# Mutating a minibinder against a bacterial Ogr/Delta-type zinc finger protein

Target, a bacterial zinc finger Ogr/Delta-type domain-containing protein: MTKEESANCPHCGEQMLKWQPPPQNTWSEPFQYVCFNDDCSYYVEGWDYMEKTRKSKTSYRCRLNPRNNICDPIPVWTKHDLKDGIIE

Starting minibinder, 69 residues: SLQMELDKYKDKLNRQIVEIIMAKLPGASKDTIESMINFTKSFLSEAKSKDQKKGYRLLIRILERAKNN

The site is mostly loops. Binder helix 2 lies along the target's P22–W27 loop and reaches its D81 and L82, while helix 3 meets target M50 and R54–T58. Both helices touch target P75 and W77.

All structures and binding outcomes here are computer predictions, not measurements. Each mutant is compared with the parent sequence, the best design so far, and its mutations are carried forward only if it does better. Mutations always refer to the binder.

## F39Y

F39, in helix 3, packs against target M50, T58, P75 and W77. If F39Y is made, the binder is predicted to bind better. Y39 keeps M50, T58 and P75 but not W77, and binder N38 gains contact with target K55. A hydroxyl may suit this partly polar patch, though no new hydrogen bond appears. F39Y enters the parent sequence.

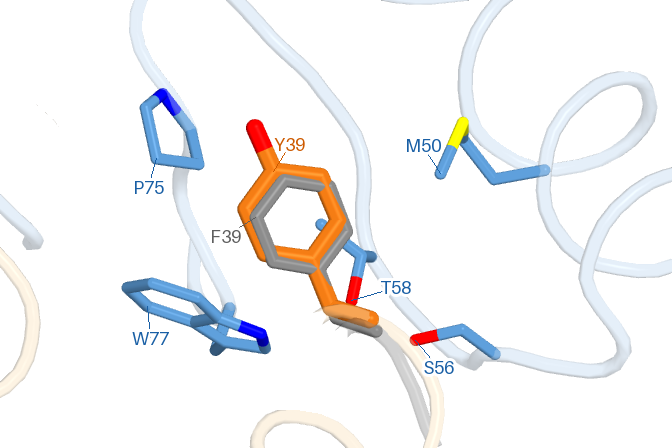
F39Y beside target M50, S56, T58, P75 and W77, with the old side chain gray, the new one orange and target residues blue. Dashes in these pictures mark polar contacts in a single prediction; only those that persist from model to model count as bonds in the text.

## A23E

A23, in helix 2, rests on target P22. Where A23E is made, predicted affinity slips. E23 still touches P22 but brings a negative charge near target D84, so repulsion is a likely cause. Binder E19 also stops packing on target T26.

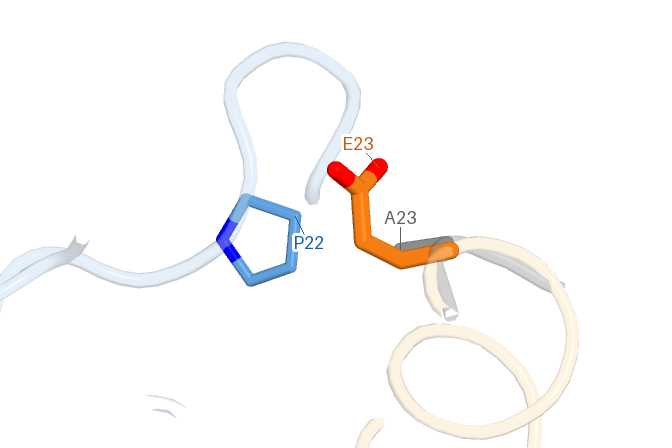
A23E beside target P22.

## Q3L

Q3, in helix 1, has no steady target contact. The computed outcome of Q3L is no real change in binding. L3 also stays off the interface, which probably explains the indifference.

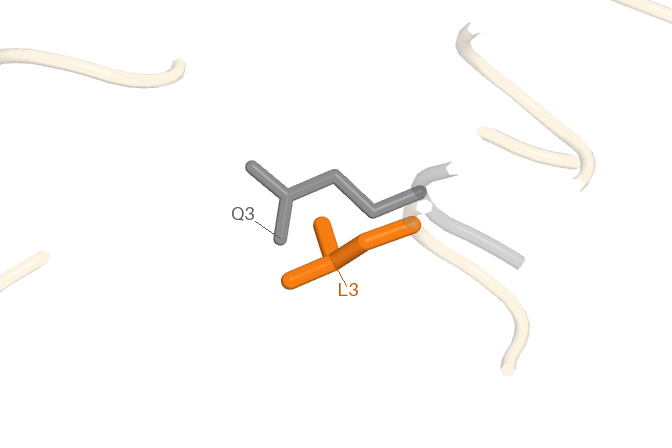
Q3L, with no target residue close enough to draw.

## I20F/T32S/Y39F

I20, in helix 2, sits among target W19, P22, W27, I74, W77 and L82. In helix 3, T32 touches target W77, and Y39 touches target M50, T58 and P75. If I20F/T32S/Y39F is made, the binder is expected to bind far worse. The pose changes: F20 now meets target Y60, P73 and P75, S32 meets target D72, and F39 meets target I74 and P75. A rigid ring may not fit where I20 sat, but no single mutation can be blamed.

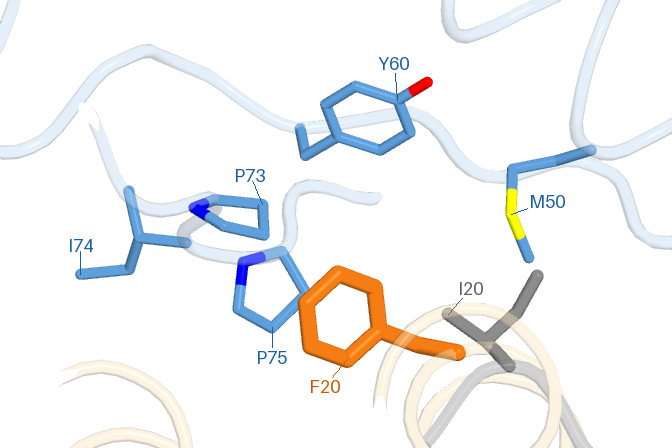
I20F near target M50, Y60, P73, I74 and P75, with the old binder overlaid on the new pose.

## K12S/E19A

K12, in helix 1, has no steady target contact. E19, in helix 2, packs on target N25 and T26 and hydrogen bonds to target T26 and W27. Where K12S/E19A is made, modelled affinity slips. S12 stays off the target, and A19 only packs on target Q24 and N25. Binder I20 loses target W27, while binder S42 gains a hydrogen bond to target R54. The cost plausibly comes from leaving E19's hydrogen bonds to the loop unreplaced.

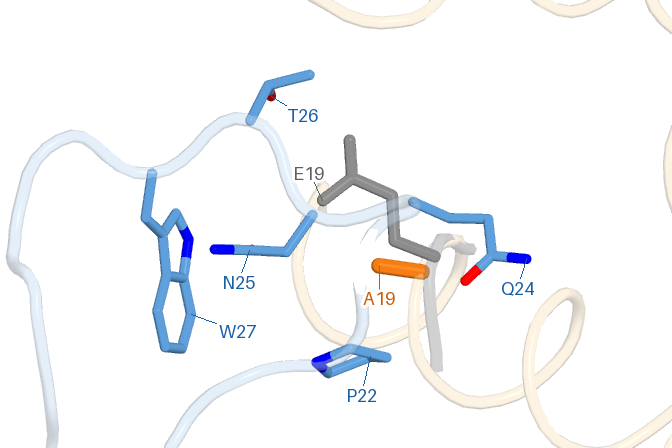
E19A beside target P22, Q24, N25, T26 and W27.

## S35L

S35, in helix 3, packs on target K57 and makes backbone-mediated hydrogen bonds with target S56 and K57. The predicted outcome of S35L is a large loss of binding, and the model finds no reliable placement for the binder. Leucine is bulkier and its side chain cannot hydrogen bond, which probably makes it a poor partner for this loop's backbone.

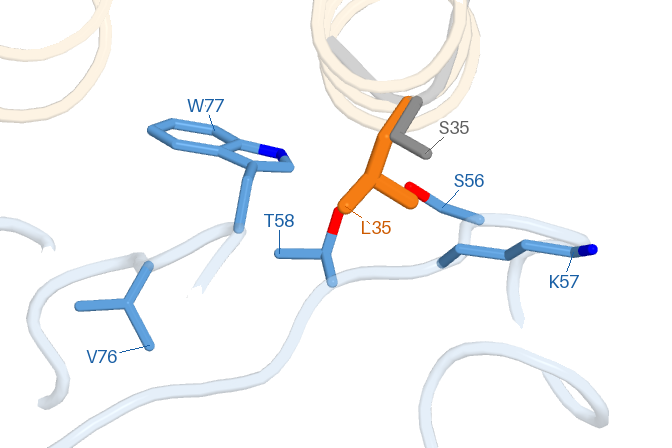
S35L near target S56, K57, T58, V76 and W77, overlaid on the parent's pose.

## I21V/M36V

I21 in helix 2 and M36 in helix 3 both pack on target W77. If I21V/M36V is made, the binder is predicted to bind far worse. No convincing complex emerges. Two shorter side chains may leave the tryptophan poorly enclosed, although their effects cannot be separated.

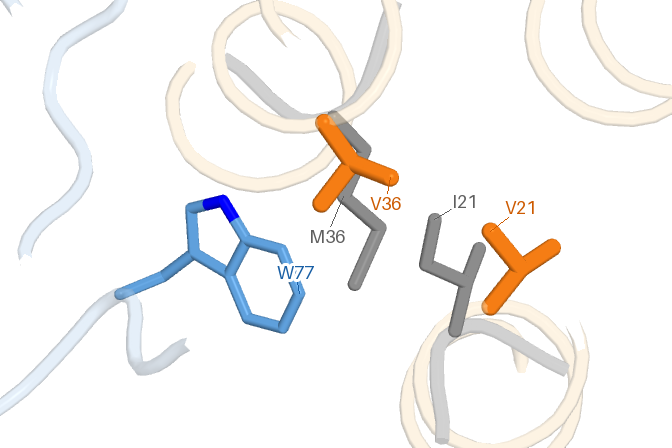
I21V and M36V around target W77, overlaid on the parent's pose.

## K24Q/S35N/N38K

K24, in helix 2, touches target W77 and forms a salt bridge with target D81. S35 hydrogen bonds with target S56 and K57. N38, in helix 3, packs on target K55 and S56 and hydrogen bonds to the K55 backbone.

Where K24Q/S35N/N38K is made, predicted affinity climbs. Q24 touches D81 without a salt bridge, N35 preserves the serine's contacts, and K38 keeps the packing without the hydrogen bond. Binder E19 stops packing on target T26, and binder I20 on target W77. These contacts do not explain the gain, but a compact polar amide seems acceptable at position 35. All three mutations join the parent sequence.

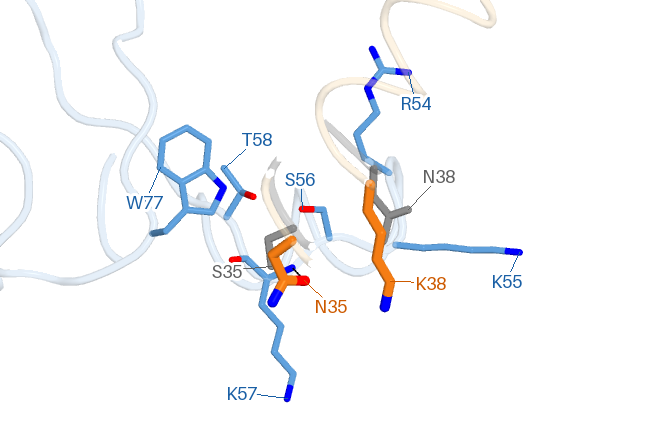
S35N and N38K beside target R54, K55, S56, K57, T58 and W77.

## Q16N/E19A

Q16, in helix 2, packs on target W27 and hydrogen bonds to target R63. E19 touches target N25 and hydrogen bonds to target T26 and W27.

The modelled outcome of Q16N/E19A is a gain in binding. N16 packs on target N25, T26 and W27 and hydrogen bonds to T26, including its backbone, while A19 only grazes target P22–N25. Binder Q24 gains a hydrogen bond to the target's L82 backbone, and binder I20 loses target W27. N16 appears to take over E19's hold on T26, which could explain why E19A fares differently here than alongside K12S. Both mutations are carried forward.

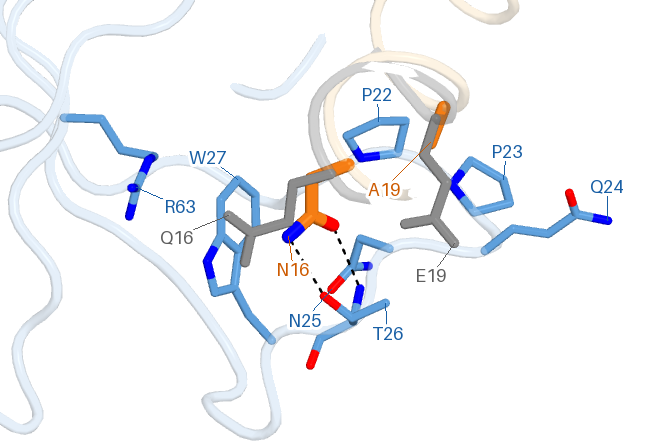
Q16N and E19A near target P22–W27 and R63.

## Y9L/F43W

Neither Y9 in helix 1 nor F43 in helix 3 touches the target steadily. If Y9L/F43W is made, the binder is expected to bind worse. Both positions remain out of contact, though binder Y39 gains target Y60. The interface offers no clear reason; packing within the binder may be disturbed.

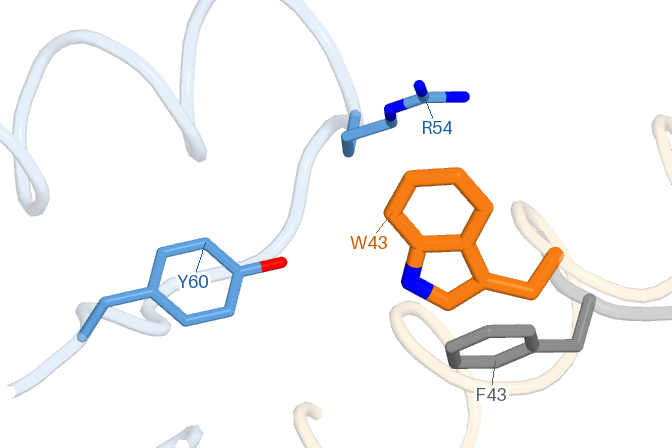
F43W near target R54 and Y60.

## T40V/F43W/K67L

T40 and F43 in helix 3 and K67 in helix 4 all lack steady target contacts. Where T40V/F43W/K67L is made, computed affinity slips. The replacements make no lasting contacts either. F43W is shared with the previous mutant, which makes it a suspect, but it is never tested alone.

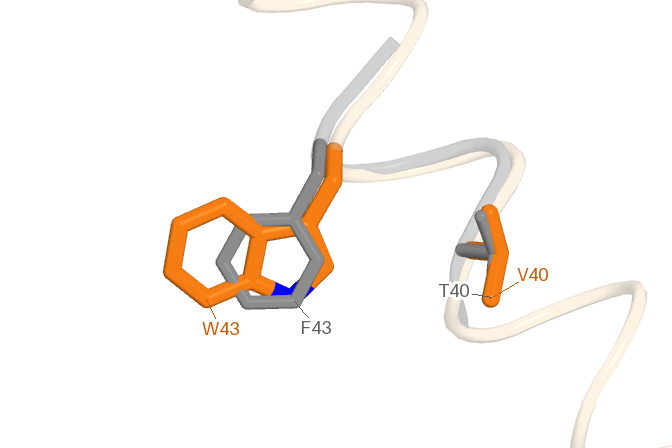
T40V and F43W, with no target residue close enough to draw.

## I60L

I60, in helix 4, is not in steady contact with the target. The predicted outcome of I60L is a loss of binding. L60 is also off the interface, so any effect is presumably indirect, perhaps through how the helices fit together.

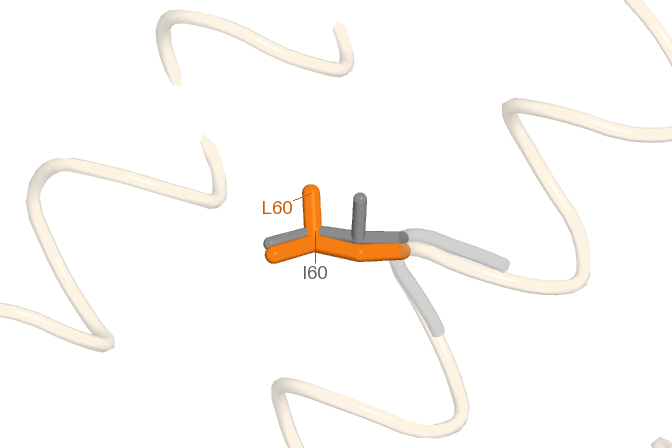
I60L, with no target residue close enough to draw.

## I21V/M36F

I21 and M36 still flank target W77. If I21V/M36F is made, the binder is predicted to bind far worse, with no dependable docking position. An aromatic ring at 36 does not rescue I21V any more than valine does. The valine at 21 may be responsible, or both positions may need their original shapes.

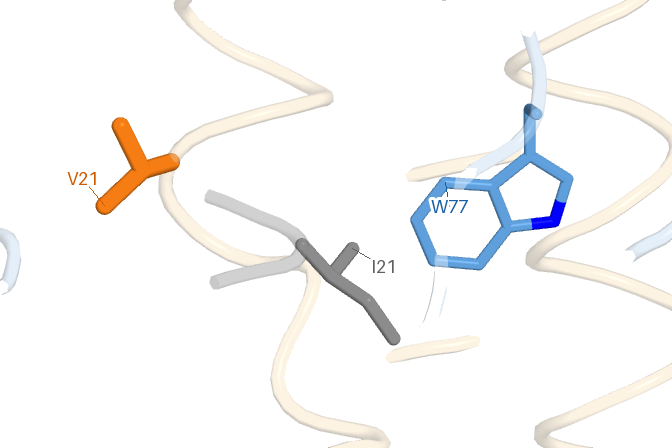
I21V beside target W77, overlaid on the parent's pose.

## I20K/T32W/N35H

I20 packs on target I74 and P75, T32 touches target W77, and N35 hydrogen bonds with target S56 and K57. Where I20K/T32W/N35H is made, predicted affinity falls steeply, and the binder's placement becomes uncertain. A charge against a nonpolar patch and bulky rings at 32 and 35 are all plausible causes.

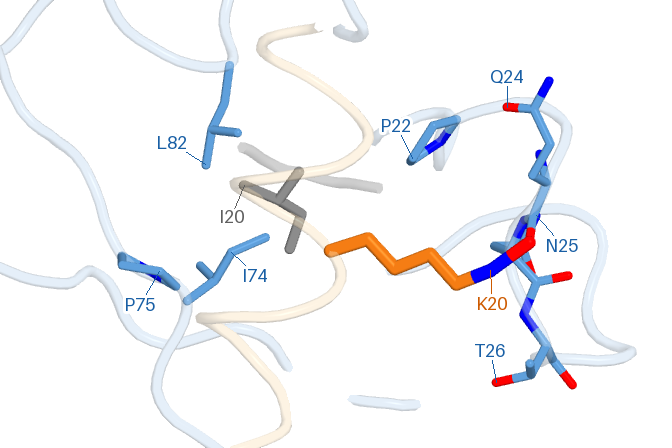
I20K near target P22, Q24, N25, T26, I74, P75 and L82.

## A19V/Y39F

A19 brushes target P22–N25, and Y39 now packs on target M50, T58, P75 and W77. The computed outcome of A19V/Y39F is a loss of binding. V19 packs on target P22, Q24 and N25, while binder N16 loses target N25. F39 keeps the tyrosine's partners. The loss agrees with the earlier predicted advantage of tyrosine, though valine may also crowd the loop.

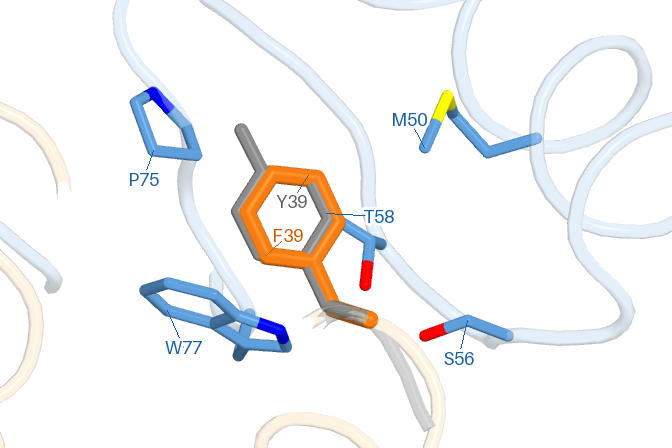
Y39F beside target M50, S56, T58, P75 and W77.

## Q3L

In the present parent sequence, Q3 still has no steady target contact. If Q3L is made, the binder is expected to bind about equally well. L3 again finds no partner, suggesting that this position matters little.

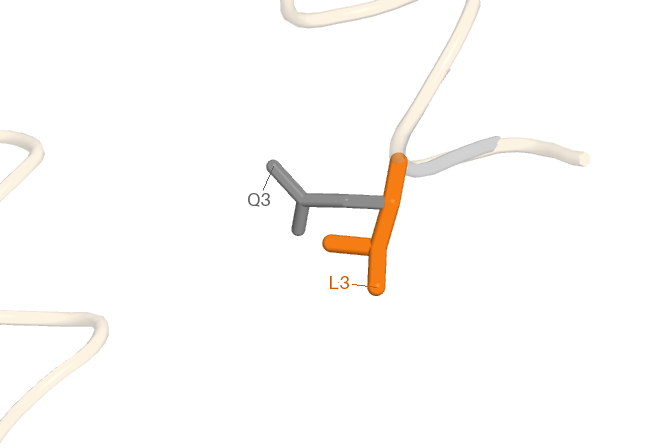
Q3L, with no target residue near enough to show.

## N16I/M36Y

N16 packs on target N25–W27 and hydrogen bonds to T26, while M36 touches target W77. Where N16I/M36Y is made, modelled affinity drops sharply. Y36 keeps W77, but I16 moves to target W19, Q32, R63 and I74. Binder R15 trades target T26 for W27, and binder A23 gains target Q24. Binder I20 loses target P75, and binder Q24 loses target D81. Helix 2 seems to shift without its polar anchor, though the larger Y36 may contribute.

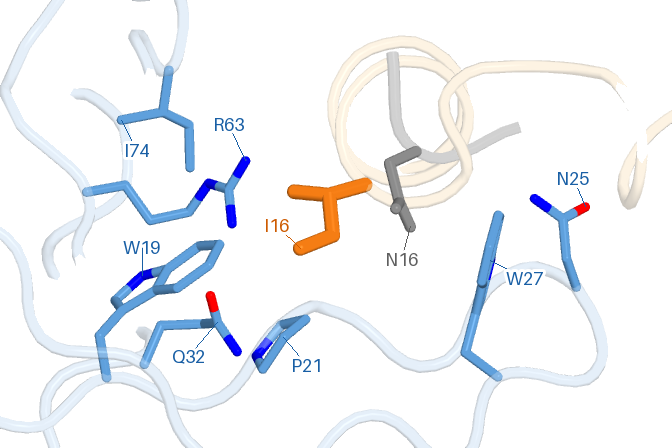
N16I near target W19, P21, N25, W27, Q32, R63 and I74.

## N16Q/L25P/N35S

N16 holds target T26, N35 holds target S56 and K57, and L25, in helix 2, has no steady target contact. The predicted outcome of N16Q/L25P/N35S is a large loss of binding, with no well-defined complex. Q16 and S35 both occur in earlier parents, but alongside E19. With A19, reverting N16 may leave T26 without a hydrogen-bond partner, and proline may also distort the helix.

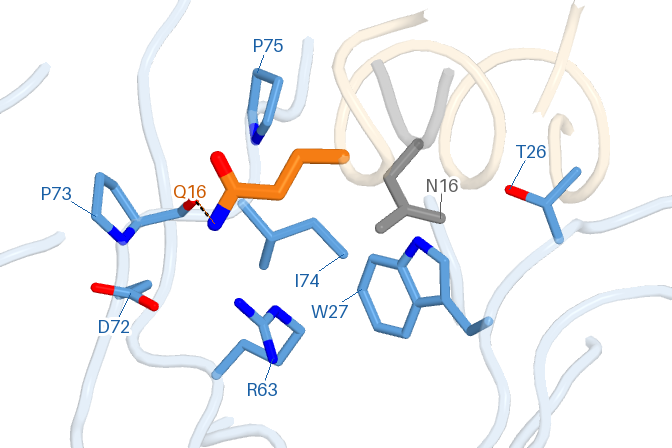
N16Q near target T26, W27, R63 and D72–P75.

## K10Y

K10, in helix 1, hydrogen bonds to target Q24. If K10Y is made, the binder is predicted to bind worse. Y10 only skims that glutamine, so the lost hydrogen bond is the likely cost.

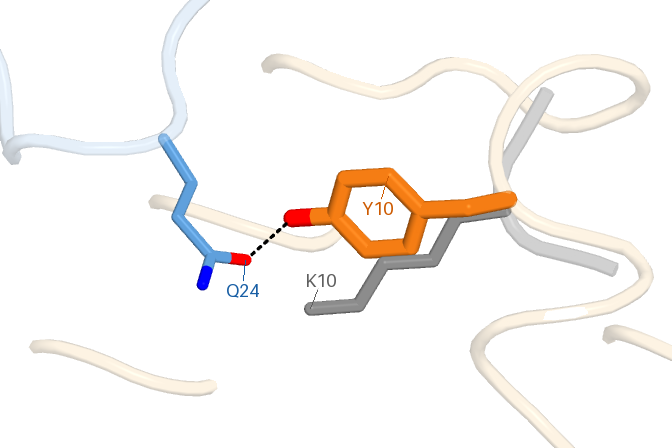
K10Y beside target Q24.

## The best design and what the target wants

The best design carries Q16N/E19A/K24Q/S35N/N38K/F39Y. It is predicted to bind far better than the starting design, and its interface is modelled with confidence.

Final sequence: SLQMELDKYKDKLNRNIVAIIMAQLPGASKDTIENMIKYTKSFLSEAKSKDQKKGYRLLIRILERAKNN

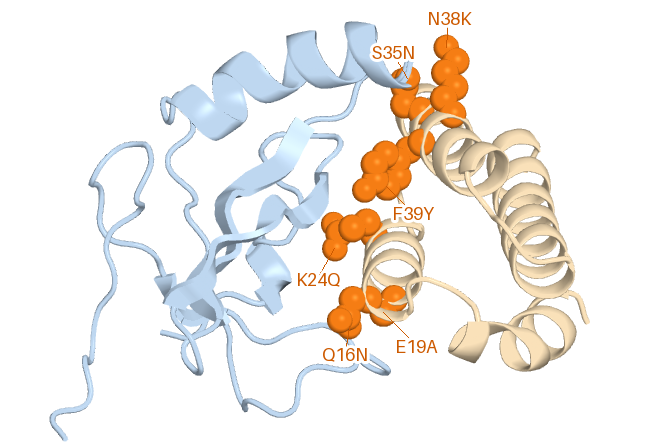
The whole final complex, with the target pale blue, the binder pale orange and side chains that differ from the start as orange spheres.

The predictions favor a nonpolar center. Binder I17 and I20 cover the target's I74–P75 patch, while binder I21, T32 and M36 surround target W77. Binder Y39 bridges target M50, T58, P75 and W77, and is preferred to phenylalanine. Every mutant that alters 20, 21, 32 or 36 is predicted to be far worse, although always with more than one mutation.

Around that center, the predictions favor polar side chains that hydrogen bond to the target's loops: binder N16 to target T26, binder N35 to target S56 and K57, and binder K10 to target Q24. Alanine at 19 is favored when paired with N16. Binder Q24 and K38 suit the rim, though neither is tested alone. The salt bridge from binder E46 to target R54 persists in the final design but is never probed.

The predictions argue against leucine at 35, a negative charge at 23 near target D84, and removing the hydrogen bonds to target T26 without replacing them. Positions off the interface also need care: Q3L is neutral, but even the conservative I60L weakens predicted binding.